User: How does a small protein grip a surface where exposed aromatic and aliphatic side chains lie beside lysines and polar strand edges? It has to cover the greasy parts while making up for the hydrogen bonds to water that the polar parts lose. The target is a bacterial CopZ zinc binding domain-containing protein, possibly one domain of it, and the design is a 74-residue minibinder.

Target sequence: MKTFKNCTCCKSPWLTREDFLNDTSVELIGYQVNFSYLELGYFLFNHLDCESTIAIPADRFRDFYEGPVFSQRLTGTEFCQGLCKDFNQLDPCDRKCECAYVREIMQVIRTWPKSMQRLAQAAQG

Starting binder: QSYFFSKEEDYKNLQRLMEIFYKLRKGEDLDEDDKRFFIEFGEDLLKSEAAQHFFDDEEYDEYMEEFEEYLEKQ

Modelled complex:
């Protein structure tokens, strides 16, 4: 079976996307947009245990957003906040822009509830 | 520092490689420039240091297989 992702530095596996998102050592730190193919833009995560960075295409989280997707490209106009120019920017975009949905996906990832059951089990052990 | 932030040119080549794989997976035809780039540089890019930071071993195996299948059909 194919894993969801393996760390490219230390080779640690995450068998599922939930395993990856539940891992307290994984932290969303950025987003690199691809304006030719928004699906190929990628999220950047720190892997804190090995002090490395992991890149995952944003398309692998596409199902986290079920709202409207807009066709307008506002980047470069006076109506754009410029968030996608800065890969470190994690804030949501409230404009009706083609890339706004990706920033909503980022909010789901940023606020992902880490597994409290794993932490509770470690505290009992 | 992370490779993703310090090697802009290597990043651009990997991005183009990813766009080519994306087109192929969707069944789109490559234009002649993309075909030449993919055939000429695809293997070296997949084996590059930049790719080692981006693709894990399973992803590398999958993309290398797709690349080799493309070459067999040319």
């Amino acid at each position: 079976m194919k894993t969801f992702k393996n760390c490219t530095c230390c080779k640690s596996p995450w068998l599922t996307r939930e395993d990856f998102l539940n891992d307290t050592s994984v932290e969303l730190i950025g987003y690199q947009v691809n304006f030719s193919y928004l699906e190929l833009g990628y999220f950047l995560f720190n892997h804190l245990d090995c002090e490395s960075t992991i890149a995952i295409p944003a398309d692998r989280f596409r199902d986290f957003y079920e709202g409207p997707v807009f066709s307008q490209r506002l980047t470069g106009t006076e109506f754009c906040q410029g968030l996608c120019k800065d890969f470190n920017q994690l804030d949501p975009c409230d404009r009706k822009c083609e890339c706004a949905y990706v920033r909503e996906i980022m909010q789901v990832i940023r606020t992902w509830p880490k597994s409290m059951q794993r932490l509770a089990q470690a505290a009992q052990g | 520092q992370s490779y993703f932030f310090s090697k802009e040119e290597d990043y651009k080549n990997l991005q183009r490689l990813m766009e080519i794989f994306y087109k192929l997976r969707k069944g789109e035809d490559l234009d002649e420039d993309d075909k030449r780039f993919f055939i000429e540089f695809g293997e070296d890019l997949l084996k590059s240091e930049a790719a080692q930071h981006f693709f894990d071993d399973e992803e590398y195996d999958e993309y290398m297989e797709e690349f080799e299948e493309y070459l067999e059909k040319q």

Reply: Every structure and outcome here is computed, with no laboratory measurement behind it. Each candidate carries substitutions in the binder and is compared with the baseline, meaning the best design up to that point.

User: Binder Ser2, in the N-terminal loop, rests on target Thr53. Glu58, in binder helix 4, lies against target Lys2 and hydrogen-bonds to the backbone and side chain of Thr3. Would p.Ser2Asn + p.Glu58Lys be worth keeping?

Reply: No, predicted binding declines. Both new residues only graze the target, and the bonds to Thr3 disappear, as does one from binder Asp56 to target Asn6. Lysine's side chain cannot accept hydrogen bonds and brings positive charge near Lys2, a plausible cost, though Asn2 may contribute.

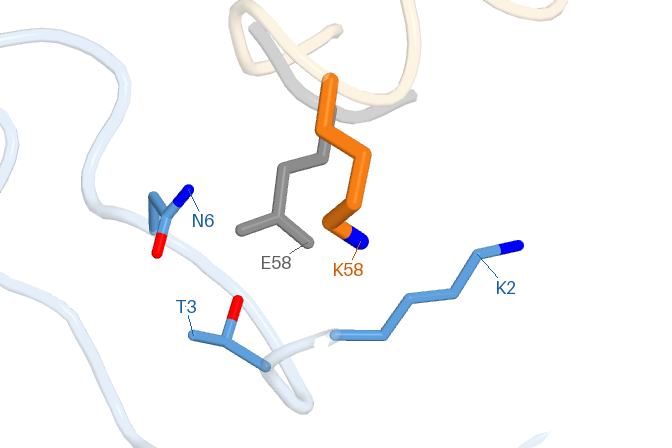
The p.Glu58Lys site, with the old side chain gray, the new one orange, and target Lys2, Thr3 and Asn6 blue. Here and below, any dashes link polar atoms that lie close in one sampled model; the text goes by what most predictions agree on, which may be fewer bonds.

User: Binder Lys23, in helix 1, leans on target Tyr37, and binder Glu59, in helix 4, forms a salt bridge with target Lys5. Is binding up, down or flat after p.Lys23Gln + p.Glu59Arg?

Reply: Far down, in the prediction. The binder cannot be placed reliably, so there are no new contacts to interpret. Repulsion between arginine and target Lys5 is a reasonable guess.

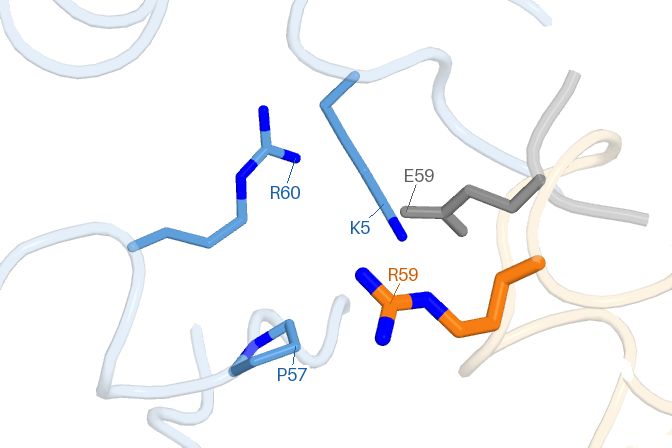
The p.Glu59Arg substitution with target Lys5, Pro57 and Arg60.

User: Binder Leu14, in helix 1, has no consistent partner on the target. Would p.Leu14Phe make a stronger or weaker binder?

Reply: Stronger, as modelled, and it becomes the baseline. Phe14 reaches target Tyr42, probably because the larger ring spans a gap that leucine leaves. The binder's N-terminal loop also shifts: Tyr3 gains target Thr53, while Phe4 and Phe5 give up some hydrophobic contacts.

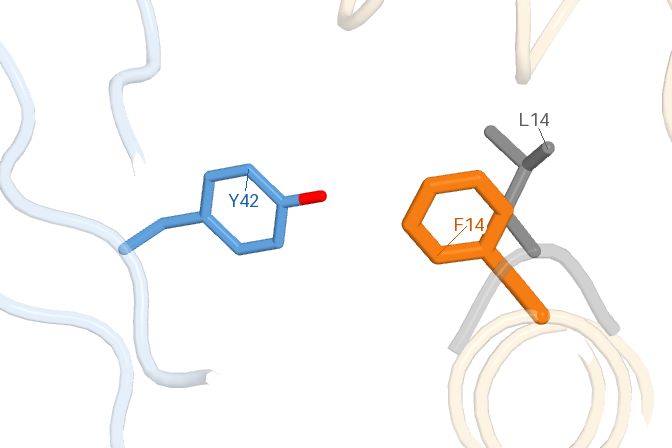
The p.Leu14Phe substitution beside target Tyr42.

User: Binder Tyr70, in helix 4, also lacks a consistent partner. Does p.Tyr70Trp outperform the baseline?

Reply: No, it is predicted to underperform. Trp70 finds no partner either. Elsewhere, binder Tyr3 leaves target Thr53 and binder Phe5 regains target Leu44, but the contacts offer no clear explanation.

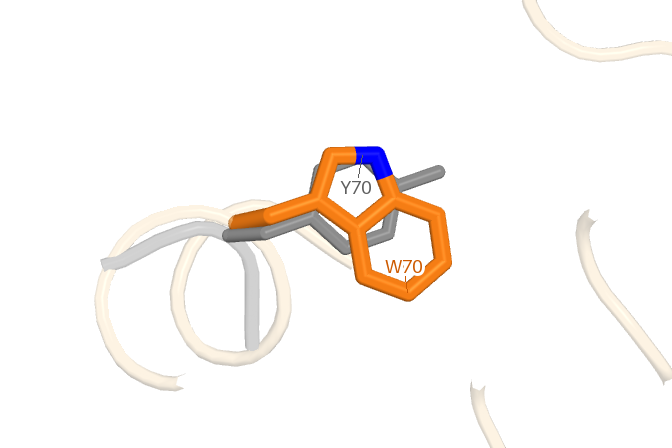
The p.Tyr70Trp substitution, with no target residue near enough to draw.

User: Binder Phe54, in helix 3, sits on target Tyr42 and Ala55, and its backbone bonds to target Lys5. The next residue, Phe55, brushes target Thr8 and Tyr42 from a loop. Is p.Phe54Arg + p.Phe55Tyr worth adopting?

Reply: No, computed binding falls. Arg54 keeps the backbone bond and Tyr42 and adds a hydrogen bond to target Gln32, but loses Ala55. Tyr55 stays peripheral, and the salt bridge from binder Asp57 to target Lys11 goes. A new polar bond may not repay the loss of an aromatic ring at 54.

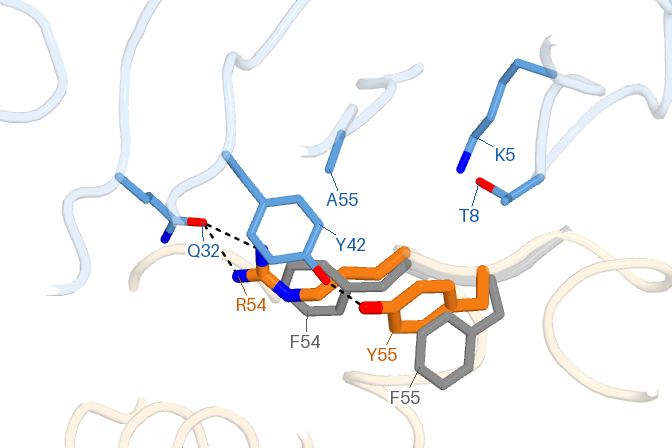
The p.Phe54Arg + p.Phe55Tyr pair with target Lys5, Thr8, Gln32, Tyr42 and Ala55.

User: Binder Gln52, in helix 3, just skims target Thr8. Up, down or flat with p.Gln52His?

Reply: Sharply down, by prediction. His52 gains a hydrogen bond to Thr8 through its backbone, while binder Tyr3 slips off target Thr53. These small changes do not account for so large a drop.

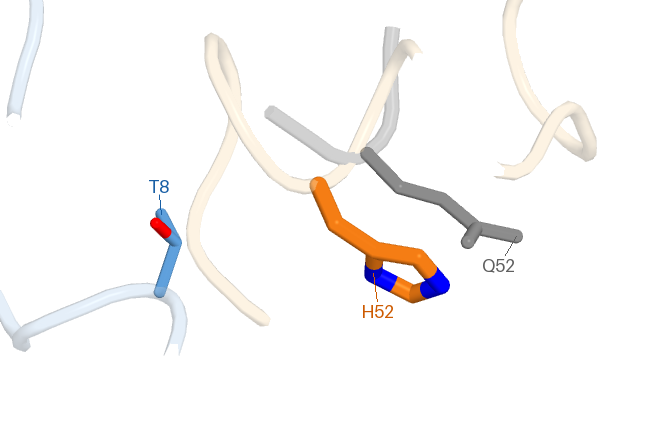
The p.Gln52His substitution near target Thr8.

User: Binder Tyr22, in helix 1, lies against target Tyr37, Glu39 and Leu40 and hydrogen-bonds to Glu39. Binder Glu58 still holds target Lys2 and Thr3. Is p.Tyr22Phe + p.Glu58Leu stronger or weaker?

Reply: Weaker, in the model. Phe22 keeps the packing without the hydrogen bond, Leu58 retains only Lys2, and binder Phe14 comes off target Tyr42. Losing the Thr3 bonds is a likely cost, since Lys58 loses them too, though neither candidate isolates that position.

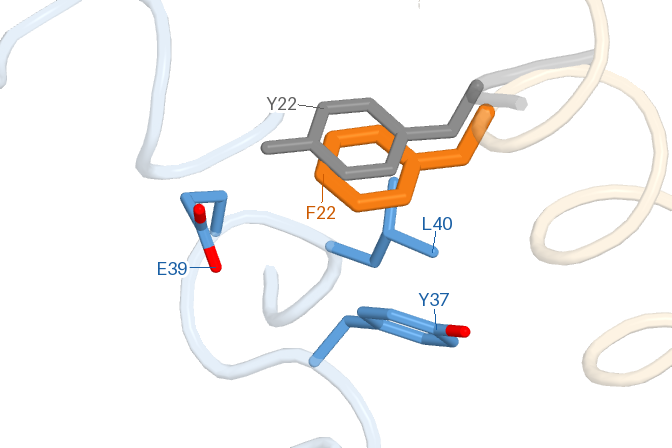
The p.Tyr22Phe substitution with target Tyr37, Glu39 and Leu40.

User: In the baseline, binder Tyr11 in helix 1 touches target Gln32 and hydrogen-bonds to it and to the Val33 backbone. Binder Phe54 covers target Tyr42 and Ala55. Is it fair to say p.Tyr11Met + p.Phe54Tyr beats the baseline?

Reply: Yes, it is predicted to bind better, and both substitutions carry forward. Met11 touches Gln32 without the hydrogen bonds. Tyr54 preserves phenylalanine's contacts and adds both packing and a hydrogen bond with Gln32. Offering a polar tip while keeping the ring probably helps, but the credit belongs to the pair.

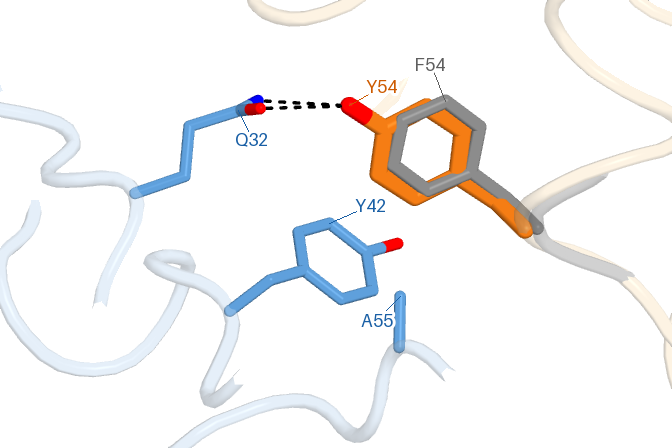
The p.Phe54Tyr substitution with target Gln32, Tyr42 and Ala55.

User: Binder Phe4, in the N-terminal loop, contacts target Thr53. Binder Gln15, in helix 1, bonds to the backbone of target Val33 and rests on Asn34. Would you keep p.Phe4Ala + p.Gln15Arg?

Reply: No, binding is expected to decline. Ala4 makes no lasting contact, Arg15 keeps Asn34 but loses the Val33 bond, and binder Phe14 leaves target Tyr42. Alanine may be too short, or arginine poorly shaped to replace a compact amide.

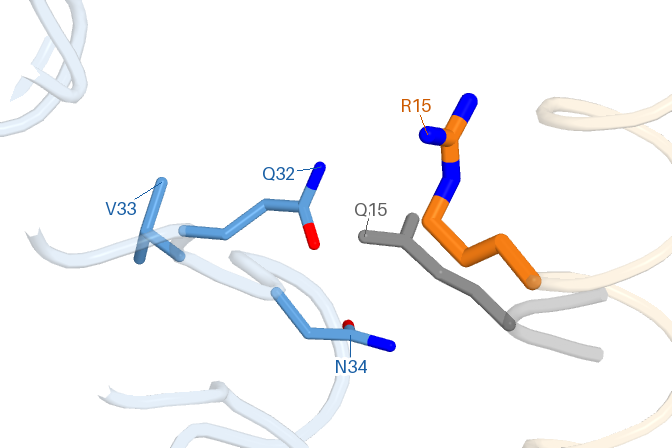
The p.Gln15Arg substitution with target Gln32, Val33 and Asn34.

User: In the loop before helix 4, binder Phe55 grazes target Thr8 and Tyr42, while binder Asp56 hydrogen-bonds to both backbone and side chain of target Asn6. Which way does binding move with p.Phe55Thr + p.Asp56Thr?

Reply: Steeply down, as computed. Thr55 only brushes target Lys5, and Thr56 has no stable partner. The backbone bond from binder Tyr54 to Lys5 and the salt bridge to target Lys11 also go, and new contacts at the binder's N-terminus do not compensate. Aspartate may hold this whole stretch against the target strand.

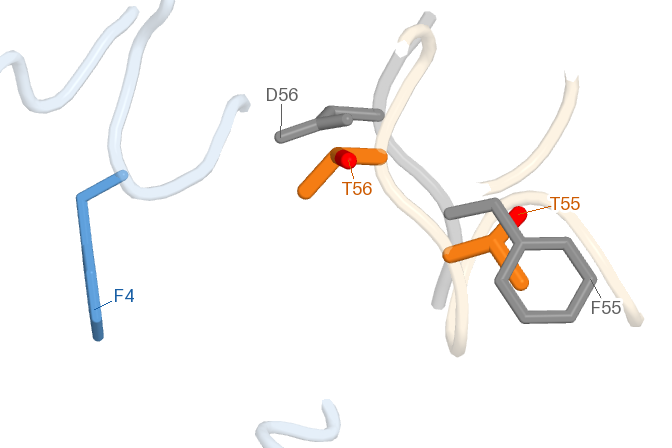
The p.Phe55Thr + p.Asp56Thr pair near target Phe4, with the old binder laid onto the new pose.

User: In helix 3, the backbone of binder His53 bonds to target Thr8, and binder Tyr54 engages target Lys5, Gln32, Tyr42 and Ala55. Stronger or weaker with p.His53Asp + p.Tyr54Arg?

Reply: Much weaker, the prediction says. Asp53 loses the Thr8 bond. Arg54 keeps its hydrogen bonds and most contacts, but no longer packs against Gln32. Both arginine candidates fare worse, suggesting that a flexible cation replaces this ring poorly, although Asp53 could carry much of this loss.

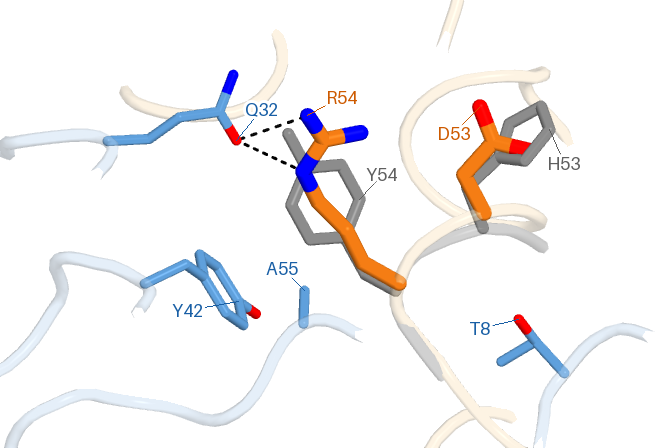
The p.His53Asp + p.Tyr54Arg pair with target Thr8, Gln32, Tyr42 and Ala55.

User: With binder Phe4 on target Thr53 and binder Glu58 bonded to target Thr3, does p.Phe4Leu + p.Glu58Gln outperform the baseline?

Reply: No, predicted performance is on par, so the baseline stays. Leu4 moves to target Phe87, and Gln58 preserves the Thr3 bonds. Set beside lysine and leucine at 58, this suggests that suitable hydrogen bonding matters more there than negative charge.

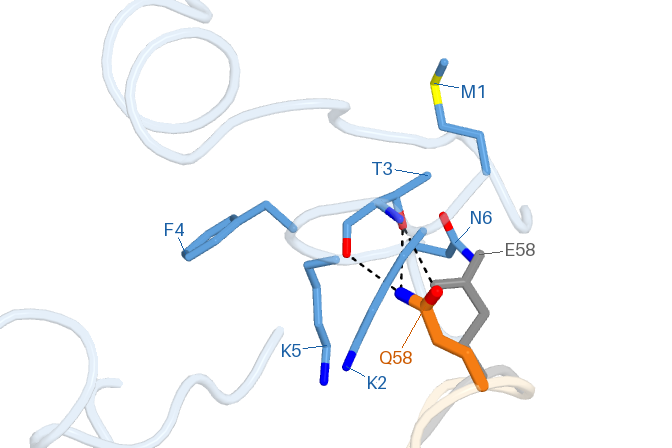
The p.Glu58Gln substitution with target residues Met1 through Asn6.

User: Binder Tyr3, in the N-terminal loop, now nestles against target Leu44, Thr53 and Phe87 and hydrogen-bonds to Thr53. Is p.Tyr3Phe worth keeping?

Reply: Not especially; modelled binding barely changes. Phe3 keeps the packing and loses the hydrogen bond, so the hydroxyl seems dispensable, perhaps because water serves Thr53 about as well.

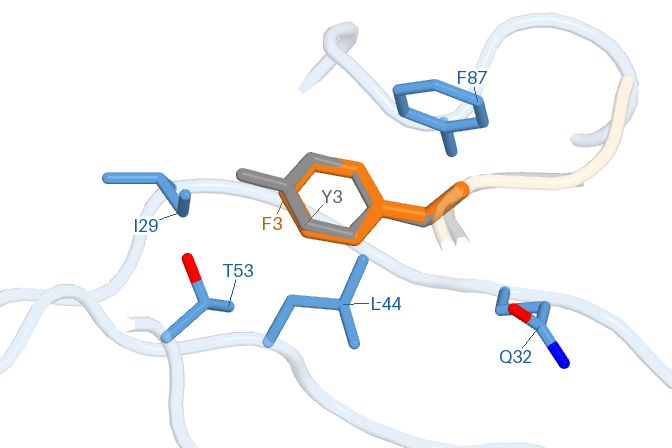
The p.Tyr3Phe substitution with target Ile29, Gln32, Leu44, Thr53 and Phe87.

User: And p.Tyr3Thr, which takes the ring away from those same target residues: up, down or flat?

Reply: Flat, by prediction, and tyrosine stays. Binder Thr3 merely skims target Phe87. Despite looking well packed, the ring apparently adds little, possibly because ordering a terminal loop costs what the contact gains.

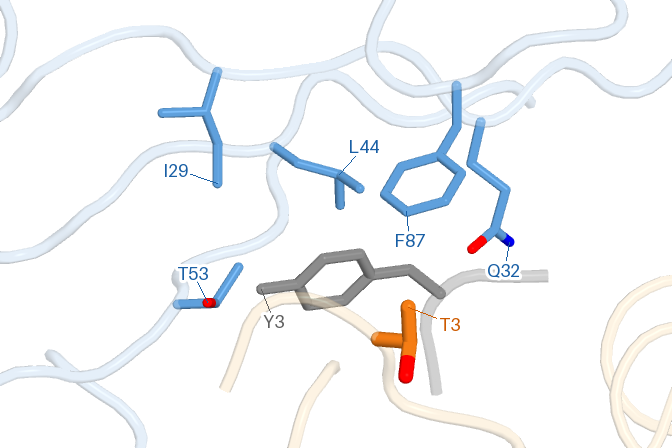
The p.Tyr3Thr substitution with target Ile29, Gln32, Leu44, Thr53 and Phe87.

User: Binder Phe4 touches target Thr53, and binder Asp56 bonds to target Asn6. Would p.Phe4Met + p.Asp56Gly bind more strongly or more weakly?

Reply: Far more weakly, as modelled. Met4 spreads over target Thr53, Ile54 and Ala55, but Gly56 lets go of Asn6. The salt bridge to target Lys11 and the bond from binder Glu58 to the target Thr3 backbone also vanish. Both candidates lacking Asp56 drop heavily, which points to that side chain, and glycine may additionally loosen the loop.

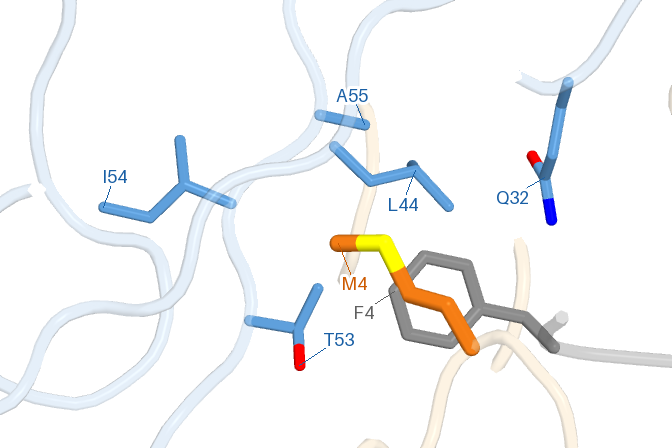
The p.Phe4Met substitution with target Gln32, Leu44, Thr53, Ile54 and Ala55.

User: Starting again from binder Phe4 on target Thr53, and binder Gln15 on target Val33 and Asn34, does p.Phe4Glu + p.Gln15Arg beat the baseline?

Reply: No, its computed binding is lower. Glu4 settles on nothing, and Arg15 only grazes Asn34. Arginine at 15 again accompanies a decline, but each time binder position 4 loses its contact too, so the causes cannot be separated.

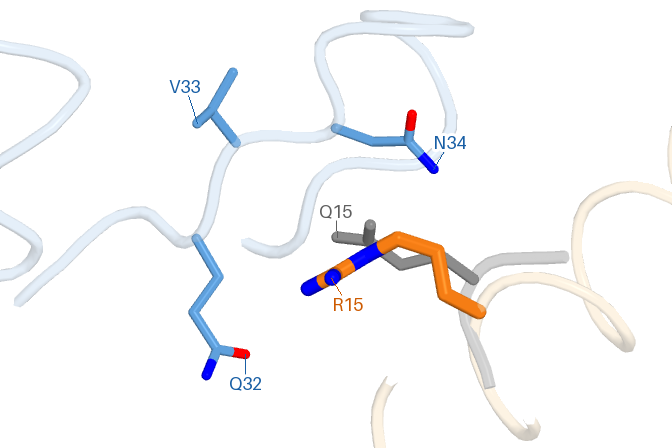
The p.Gln15Arg substitution in this candidate, with target Gln32, Val33 and Asn34.

User: Binder Met11, in helix 1, rests on target Gln32. Would p.Met11Asn be worth adopting?

Reply: Not particularly; expected binding is about the same, and methionine stays. Asn11 hardly reaches Gln32, and the binder's N-terminal loop rearranges its contacts. This tolerance hints that Tyr54 supplies more of the earlier paired gain than Met11.

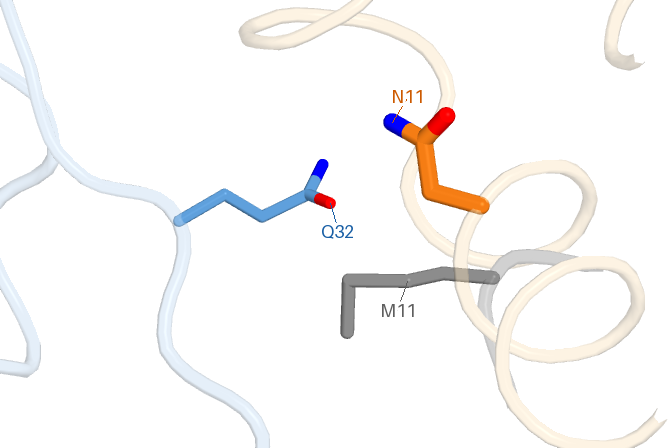
The p.Met11Asn substitution beside target Gln32.

User: In helix 1, binder Glu19 bonds to target Asn34 and touches Tyr37 and Leu40. Binder Tyr22 shares those two packing partners and bonds to target Glu39. Up, down or flat after p.Glu19Asn + p.Tyr22His?

Reply: Up, in the prediction, making this the baseline. Asn19 hydrogen-bonds to target Asn34 and Ser36 and still touches Tyr37. His22 keeps Tyr37 and Leu40 but releases Glu39. A short neutral amide may suit this polar loop, and removing a negative charge near Glu39 could help, though neither substitution is tested alone.

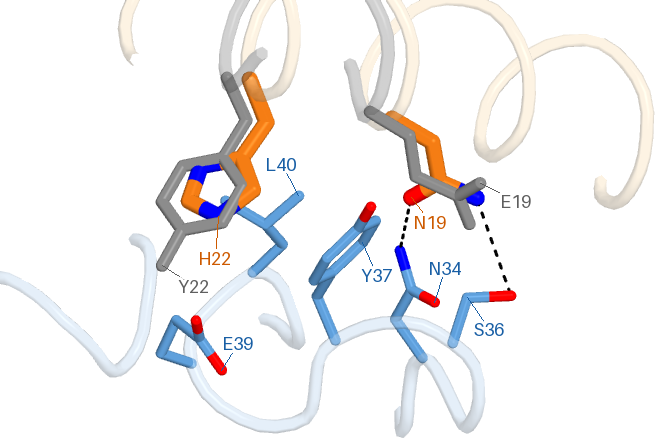
The p.Glu19Asn + p.Tyr22His pair with target Asn34, Ser36, Tyr37, Glu39 and Leu40.

User: Which design comes out best overall?

Reply: The one carrying p.Tyr11Met + p.Leu14Phe + p.Glu19Asn + p.Tyr22His + p.Phe54Tyr. It is predicted to bind far better than the start, with a confidently modelled interface.

Final binder: QSYFFSKEEDMKNFQRLMNIFHKLRKGEDLDEDDKRFFIEFGEDLLKSEAAQHYFDDEEYDEYMEEFEEYLEKQ

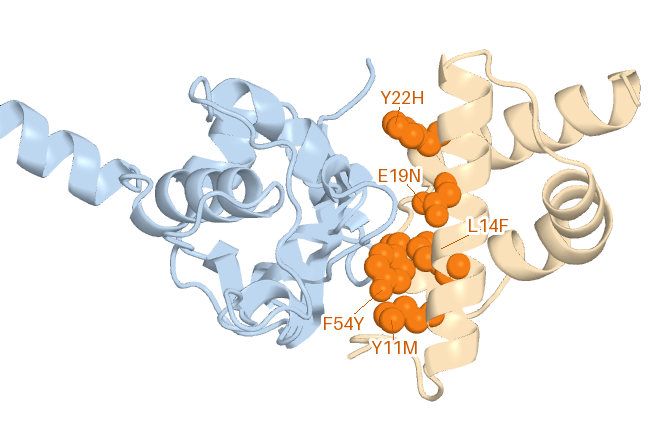
The whole final complex, with the target pale blue, the binder pale orange and side chains that differ from the start as orange spheres.

User: So what does this target want from a binder?

Reply: The predictions favor aromatic rings around target Tyr42: phenylalanine at binder position 14, the one gain traced to a single substitution, and tyrosine at 54, which also bonds to target Gln32. Along the target stretch from Val33 to Leu40, they favor neutral amides at binder positions 15 and 19 and a ring such as histidine at 22, with no need for a bond to Glu39.

At the target's lysine-rich N-terminus, they favor hydrogen-bond acceptors and acids: binder Asp56 for target Asn6, glutamate or glutamine at 58 for target Thr3, and binder Glu59 and Glu62 opposite target Lys5 and Lys2. The salt bridge to target Lys11 appears optional, since the final design lacks it, and binder positions 3 and 11 tolerate change.

They disfavor replacing binder Asp56, placing positive charge at 15, 54, 58 or 59, and putting aspartate at 53 or alanine or glutamate at 4, although all of that rests on paired substitutions. Histidine at 52 and tryptophan at 70 each lower predicted binding alone, so a position with little target contact is not automatically free to change.